Scientist: The target is a STAS domain-containing protein from unclassified Candidatus Tectomicrobia: MTCRWPEAGVTAPQPETLVEEAAFSLLREGTRFTLSGDVDAGAAARVLQALEEKAGGGEAAELLLDEAEIIGGPAAARMVDAVRLLLDRFARLRLVRAPQALAHTLYRVGMLQPGSRLELIAPREEEGRAS

The starting minibinder is: MSEEFRRKLEENAERYIRAYETLMELIEKNGLTEENKRYLYYLERIAEFLEEVMESGDEEELEYLEFFIEFLEFIIIVRQQ

All structures and binding outcomes here are computed predictions, not measurements.

The first design is F49Q/E52F/E70F/R79K. Binder F49 touches target H104 and R108, E70 hydrogen-bonds to target G73, and E52 and R79 form salt bridges with target R108 and D81, respectively. Which should bind more tightly, this or the start?

Colleague: The start, by a wide predicted margin. The variant has no reliable pose. Losing several polar links may explain that, but no single replacement can be blamed.

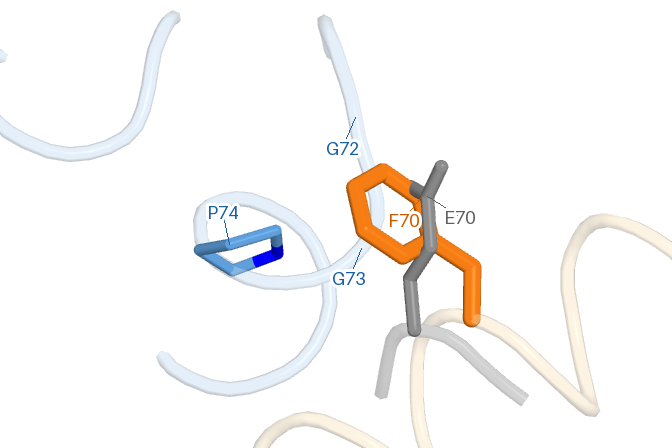
E70F near target G72, G73 and P74, with the old side chain gray, the new orange and the target blue. Throughout, dashed lines are the polar contacts of just the one model drawn; the discussion ignores those that don't recur across predictions.

Scientist: Binder R38 and R45 lie near like charges, target R84 and R108. Y42 contacts target R84 and V109, and F67 covers target G72, G73, A76 and A101. How would you characterise R38Y/Y42F/R45E/F67N?

Colleague: Severely impaired binding is predicted, with no dependable placement. Losing the F67 ring may outweigh any relief from repulsion.

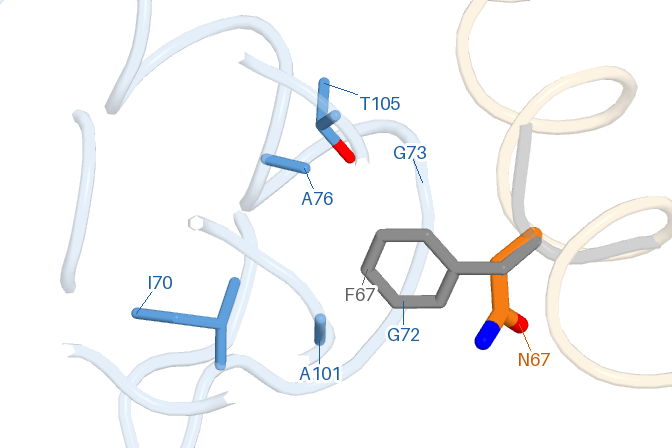
F67N, overlaid on the earlier pose, near target G73, A76 and A101.

Scientist: What would you expect from R38Q/F68D/E70N? Besides revisiting binder R38 and E70, it removes a ring lying against target R108 and V109.

Colleague: Expect weaker binding. D68 pairs with target R108, Q38 grazes target V109, and N70 touches target G73 without the hydrogen bond. Binder F71 also loses target G73 and A76. The salt bridge apparently cannot repay those losses.

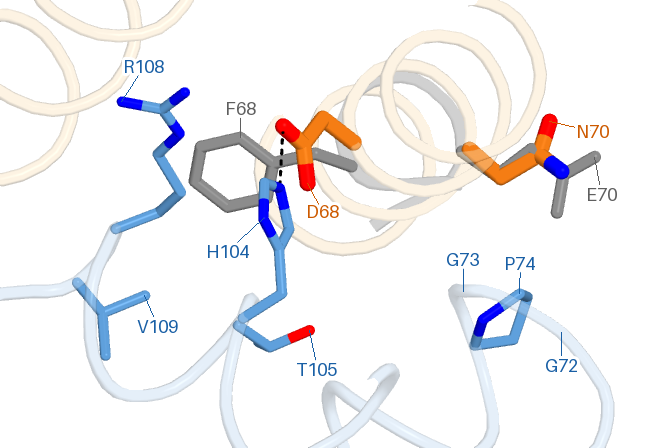
F68D/E70N near target G73, R108 and V109.

Scientist: Good or bad for binding: R45G/E63K/Y64N? Binder R45 presses against target R108, E63 has no steady partner, and Y64 touches target Q100.

Colleague: Good, by prediction, so this becomes the working design. G45 only brushes target R108, N64 meets target H104, and binder F68 gains target T105. Removing an arginine from beside another plausibly eases repulsion, though that effect isn't isolated.

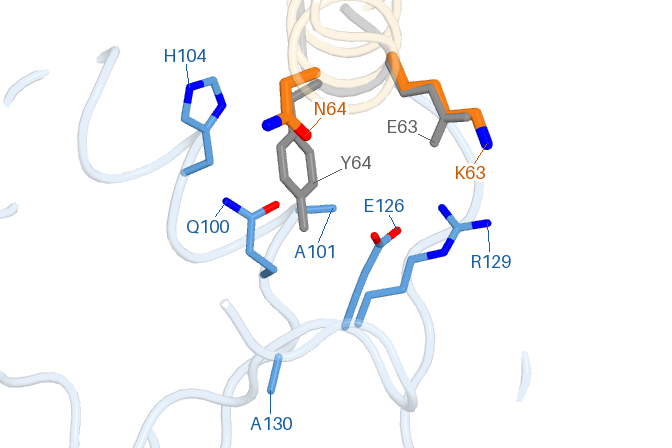
Y64N/E63K near target Q100, H104 and E126.

Scientist: Binder E60 sits near negative target E126, while F68 and F71 together cover a patch including target A76, V80, T105 and V109. Does E60Q/F68E/F71V weaken binding?

Colleague: Yes, it is predicted to be far weaker, with no credible pose. Charging one position and shrinking the other probably undermines the hydrophobic centre of the interface.

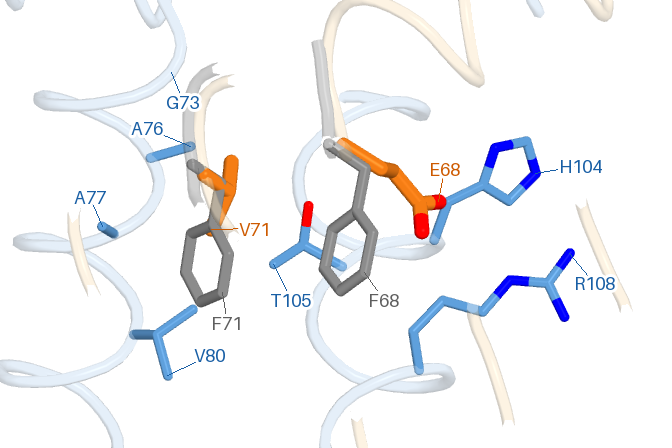
F71V/F68E near target A76, V80, T105 and R108.

Scientist: Binder K8 has no steady contact, F49 touches target H104 and R108, and F74 touches target P74, A77 and R78. Which should bind more tightly, K8R/F49D/F74Y or the working design?

Colleague: The predictions favor the variant, which is carried forward. D49 forms a salt bridge with target R108, Y74 rests on target G73, P74 and A77, and R8 stays unpartnered. Binder N64 gains a backbone hydrogen bond to target H104. Complementing the arginine's charge is a likely contributor.

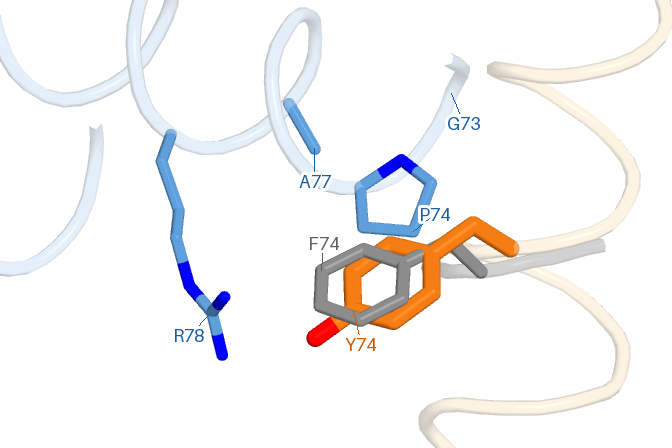
F74Y near target G73, P74, A77 and R78.

Scientist: Binder I75 only grazes target A77. Characterise the outcome of I75W.

Colleague: Greatly impaired binding, as modelled. W75 reaches target A77 and V80, but binder N64 loses its hydrogen bond to target H104, and F67 loses target I70. The bulky ring may disturb how the helix sits.

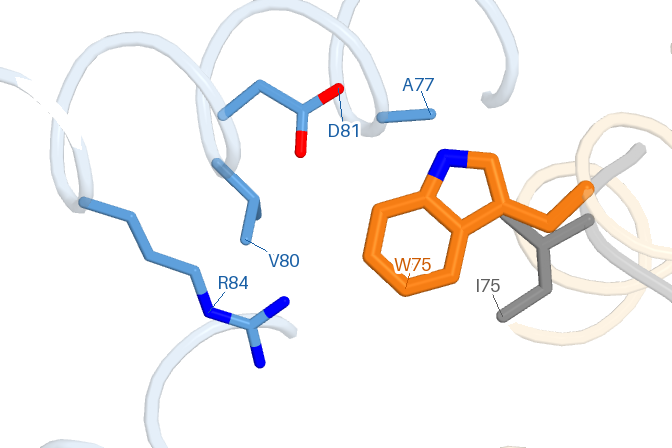
I75W near target A77 and V80.

Scientist: Binder Y42 leans on target V109. What would you expect from Y42R?

Colleague: Expect much weaker binding. R42 touches target R108 and V109 and hydrogen-bonds to their backbones, so the contacts alone don't explain it. Positive charge may be unwelcome on this arginine-rich surface.

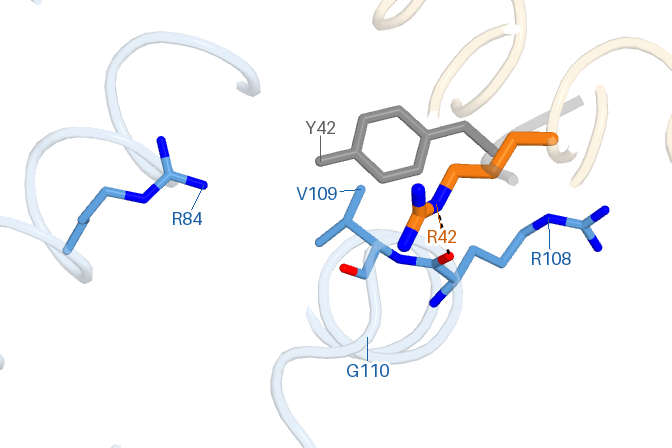
Y42R near target R84, R108 and V109.

Scientist: Binder E60 lies against target E126. Is E60Q alone good or bad?

Colleague: Good for predicted binding, and it joins the working design. Q60 touches target Q100 and hydrogen-bonds to the backbone of target E127. A neutral amide presumably suits this acidic loop better. That also points to F68E/F71V as the trouble in the earlier combination.

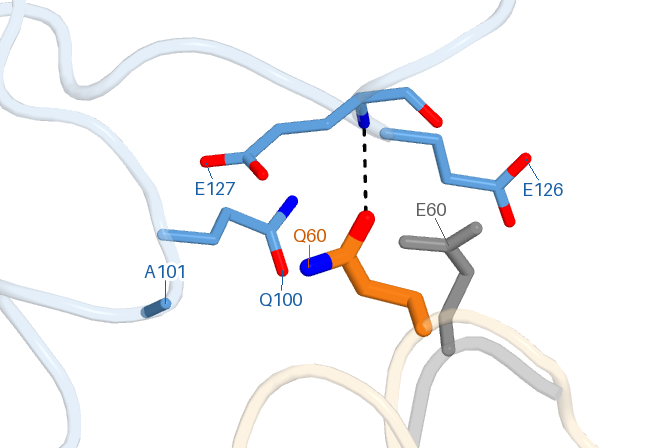
E60Q near target Q100, E126 and E127.

Scientist: Does Y41R/K63Y/Y74K make a weaker binder? Binder Y41 has no steady partner, K63 skims target A101, E127 and G128, and Y74 now hydrogen-bonds to target R78 as well as packing nearby.

Colleague: Yes, far weaker in the prediction. R41 remains unpartnered and Y63 meets target A101. K74 still touches target P74 and A77 but brings positive charge beside target R78, a likely penalty on top of losing the ring.

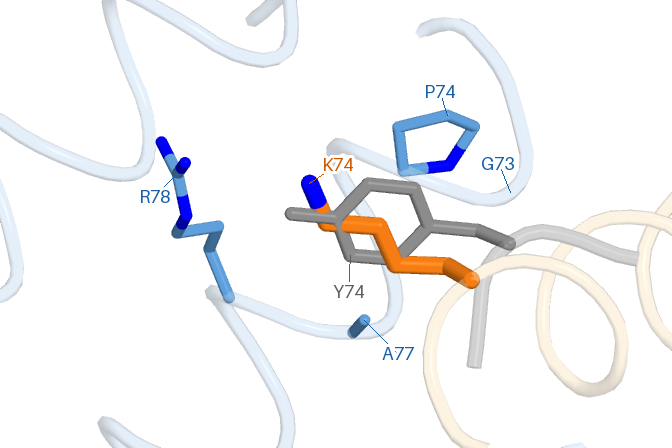
Y74K near target P74, A77 and R78.

Scientist: Binder Y42 touches target V109, I75 brushes target A77, and E51 and E61 lack steady contacts. How does Y42W/E51R/E61L/I75L compare with the working design?

Colleague: It is predicted to bind more tightly and takes over. The replaced positions keep similar contacts, but binder E48 and the G45 backbone now engage target R108, and D49 hydrogen-bonds to target H104. These indirect gains may outweigh Y74 losing its bond to target R78.

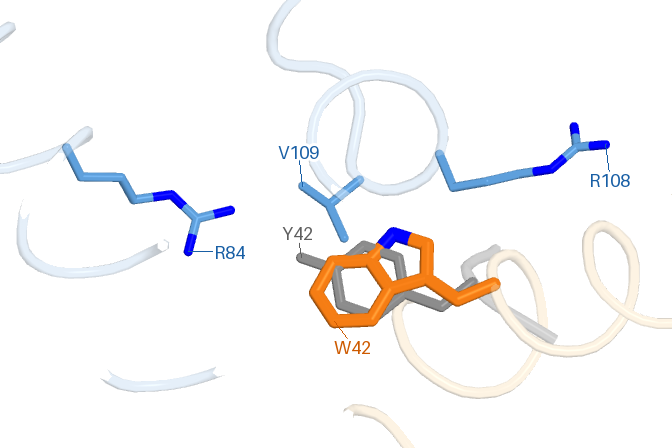
Y42W near target R84, R108 and V109.

Scientist: Binder K63 now hydrogen-bonds to the backbone of target E126. How would you describe the effect of K63E?

Colleague: Essentially unchanged predicted binding, so K63 stays. E63 touches target E126 despite their like charges, and binder Q60 loses a hydrogen bond there. Perhaps this loop is adaptable enough that little is lost.

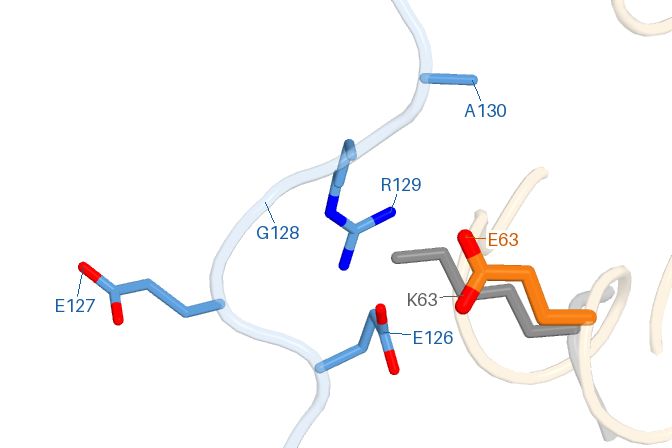
K63E near target E126, E127 and R129.

Scientist: Binder L75 scarcely reaches target A77. What should L75P do?

Colleague: Expect weaker binding. P75 makes no steady contact, binder Y74 loses target G73, and Q60 loses a hydrogen bond to target E126. Proline probably distorts the helix carrying these residues.

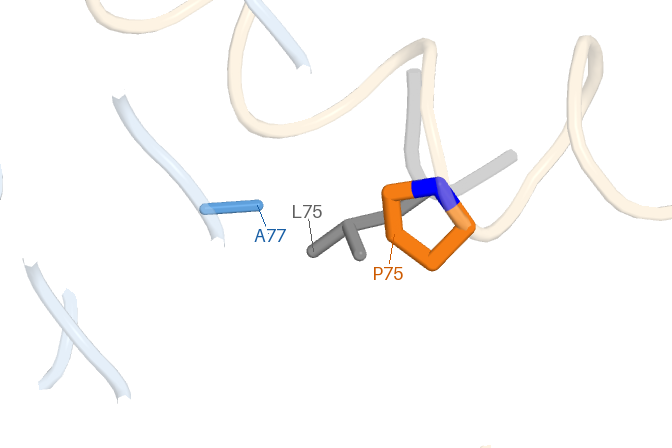
L75P near target A77.

Scientist: Good or bad: E66A/F67Y/F68M/E70D? Binder F67 nestles among target I70, A76, A101, L102 and T105, and F68 touches target T105 and R108. E70 skims target G72 and G73, while E66 is unpartnered.

Colleague: Bad, according to the prediction. Y67 hydrogen-bonds to the backbone of target I70 but loses T105. M68 keeps its partners, while A66 and D70 make only glancing contact. Phenylalanines may fit this patch better, although the effects can't be separated.

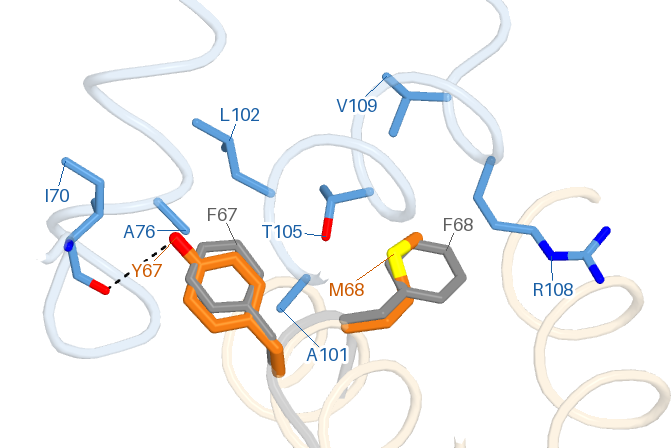
F67Y/F68M near target I70, A101, T105 and R108.

Scientist: Does E48H/F71M/Y74F weaken binding? Binder E48 pairs with target R108, F71 spans target A76, A77, V80, T105 and V109, and Y74 covers target G73, P74 and A77.

Colleague: Yes, weaker binding is predicted. F74 keeps those contacts, but H48 disengages, M71 misses target V80 and V109, and binder D49 loses target H104. Both the lost charge pairing and the thinner packing probably matter.

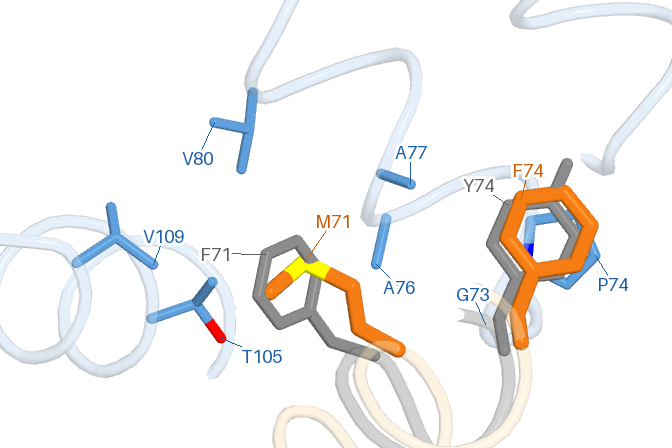
F71M/Y74F near target P74, A77, V80 and V109.

Scientist: Binder Y41 grazes target R108, the G45 backbone bonds to that arginine, and W42 rests on target V109. Which should bind better, Y41E/W42V/G45E or the working design?

Colleague: The working design is predicted to be far ahead. E41 makes no steady contact and V42 just brushes target R108. E45 pairs with that arginine, but the binder shifts, losing the E48 salt bridge and D49's hold on target H104. The large ring or the tiny glycine may help seat this helix.

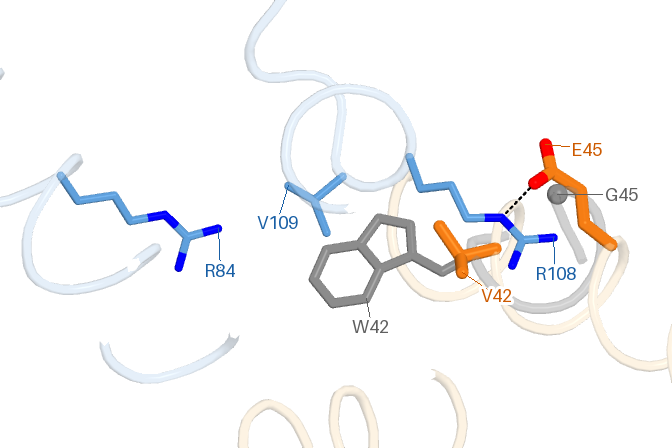
W42V/G45E near target R84, R108 and V109.

Scientist: And how would you characterise W42R, replacing only that ring on target V109?

Colleague: Impaired binding, as computed. R42 still touches target V109 but sits close to target R84. As with Y42R, positive charge seems a poor substitute for an aromatic ring here.

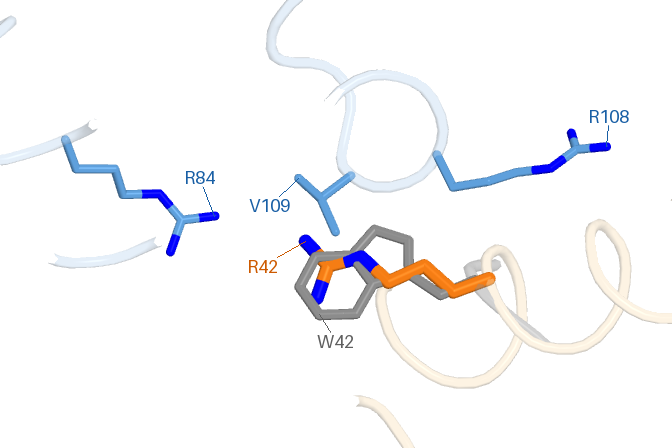
W42R near target R84, R108 and V109.

Scientist: Which design is best overall?

Colleague: The one carrying K8R/Y42W/R45G/F49D/E51R/E60Q/E61L/E63K/Y64N/F74Y/I75L. It has a confidently modelled interface and is predicted to bind far better than the start: MSEEFRRRLEENAERYIRAYETLMELIEKNGLTEENKRYLYWLEGIAEDLREVMESGDEQLLKNLEFFIEFLEYLIIVRQQ

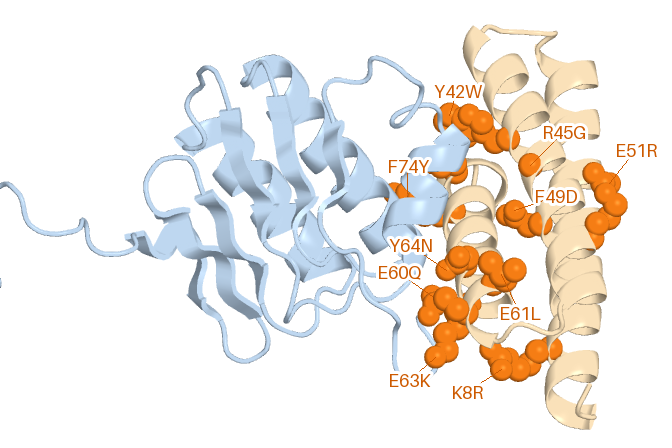
The final complex, with the target pale blue, the binder pale orange and side chains that differ from the start as orange spheres.

Scientist: What does this target want from a binder?

Colleague: The predictions favor an aromatic centre: binder F67, F68 and F71 against the target helices bearing A76, V80, T105 and V109, flanked by W42 and Y74. They favor acidic binder residues at 48 and 49 around target R108, with glycine at 45, and neutral amides at 60 and 64 facing the target's acidic loop and H104. Of the retained replacements, only E60Q is shown to help on its own. Binder position 63 tolerates either charge.

They argue against positive charge at binder 42 and probably 45 and 74, against shrinking or charging the central rings, and against tryptophan or proline at 75.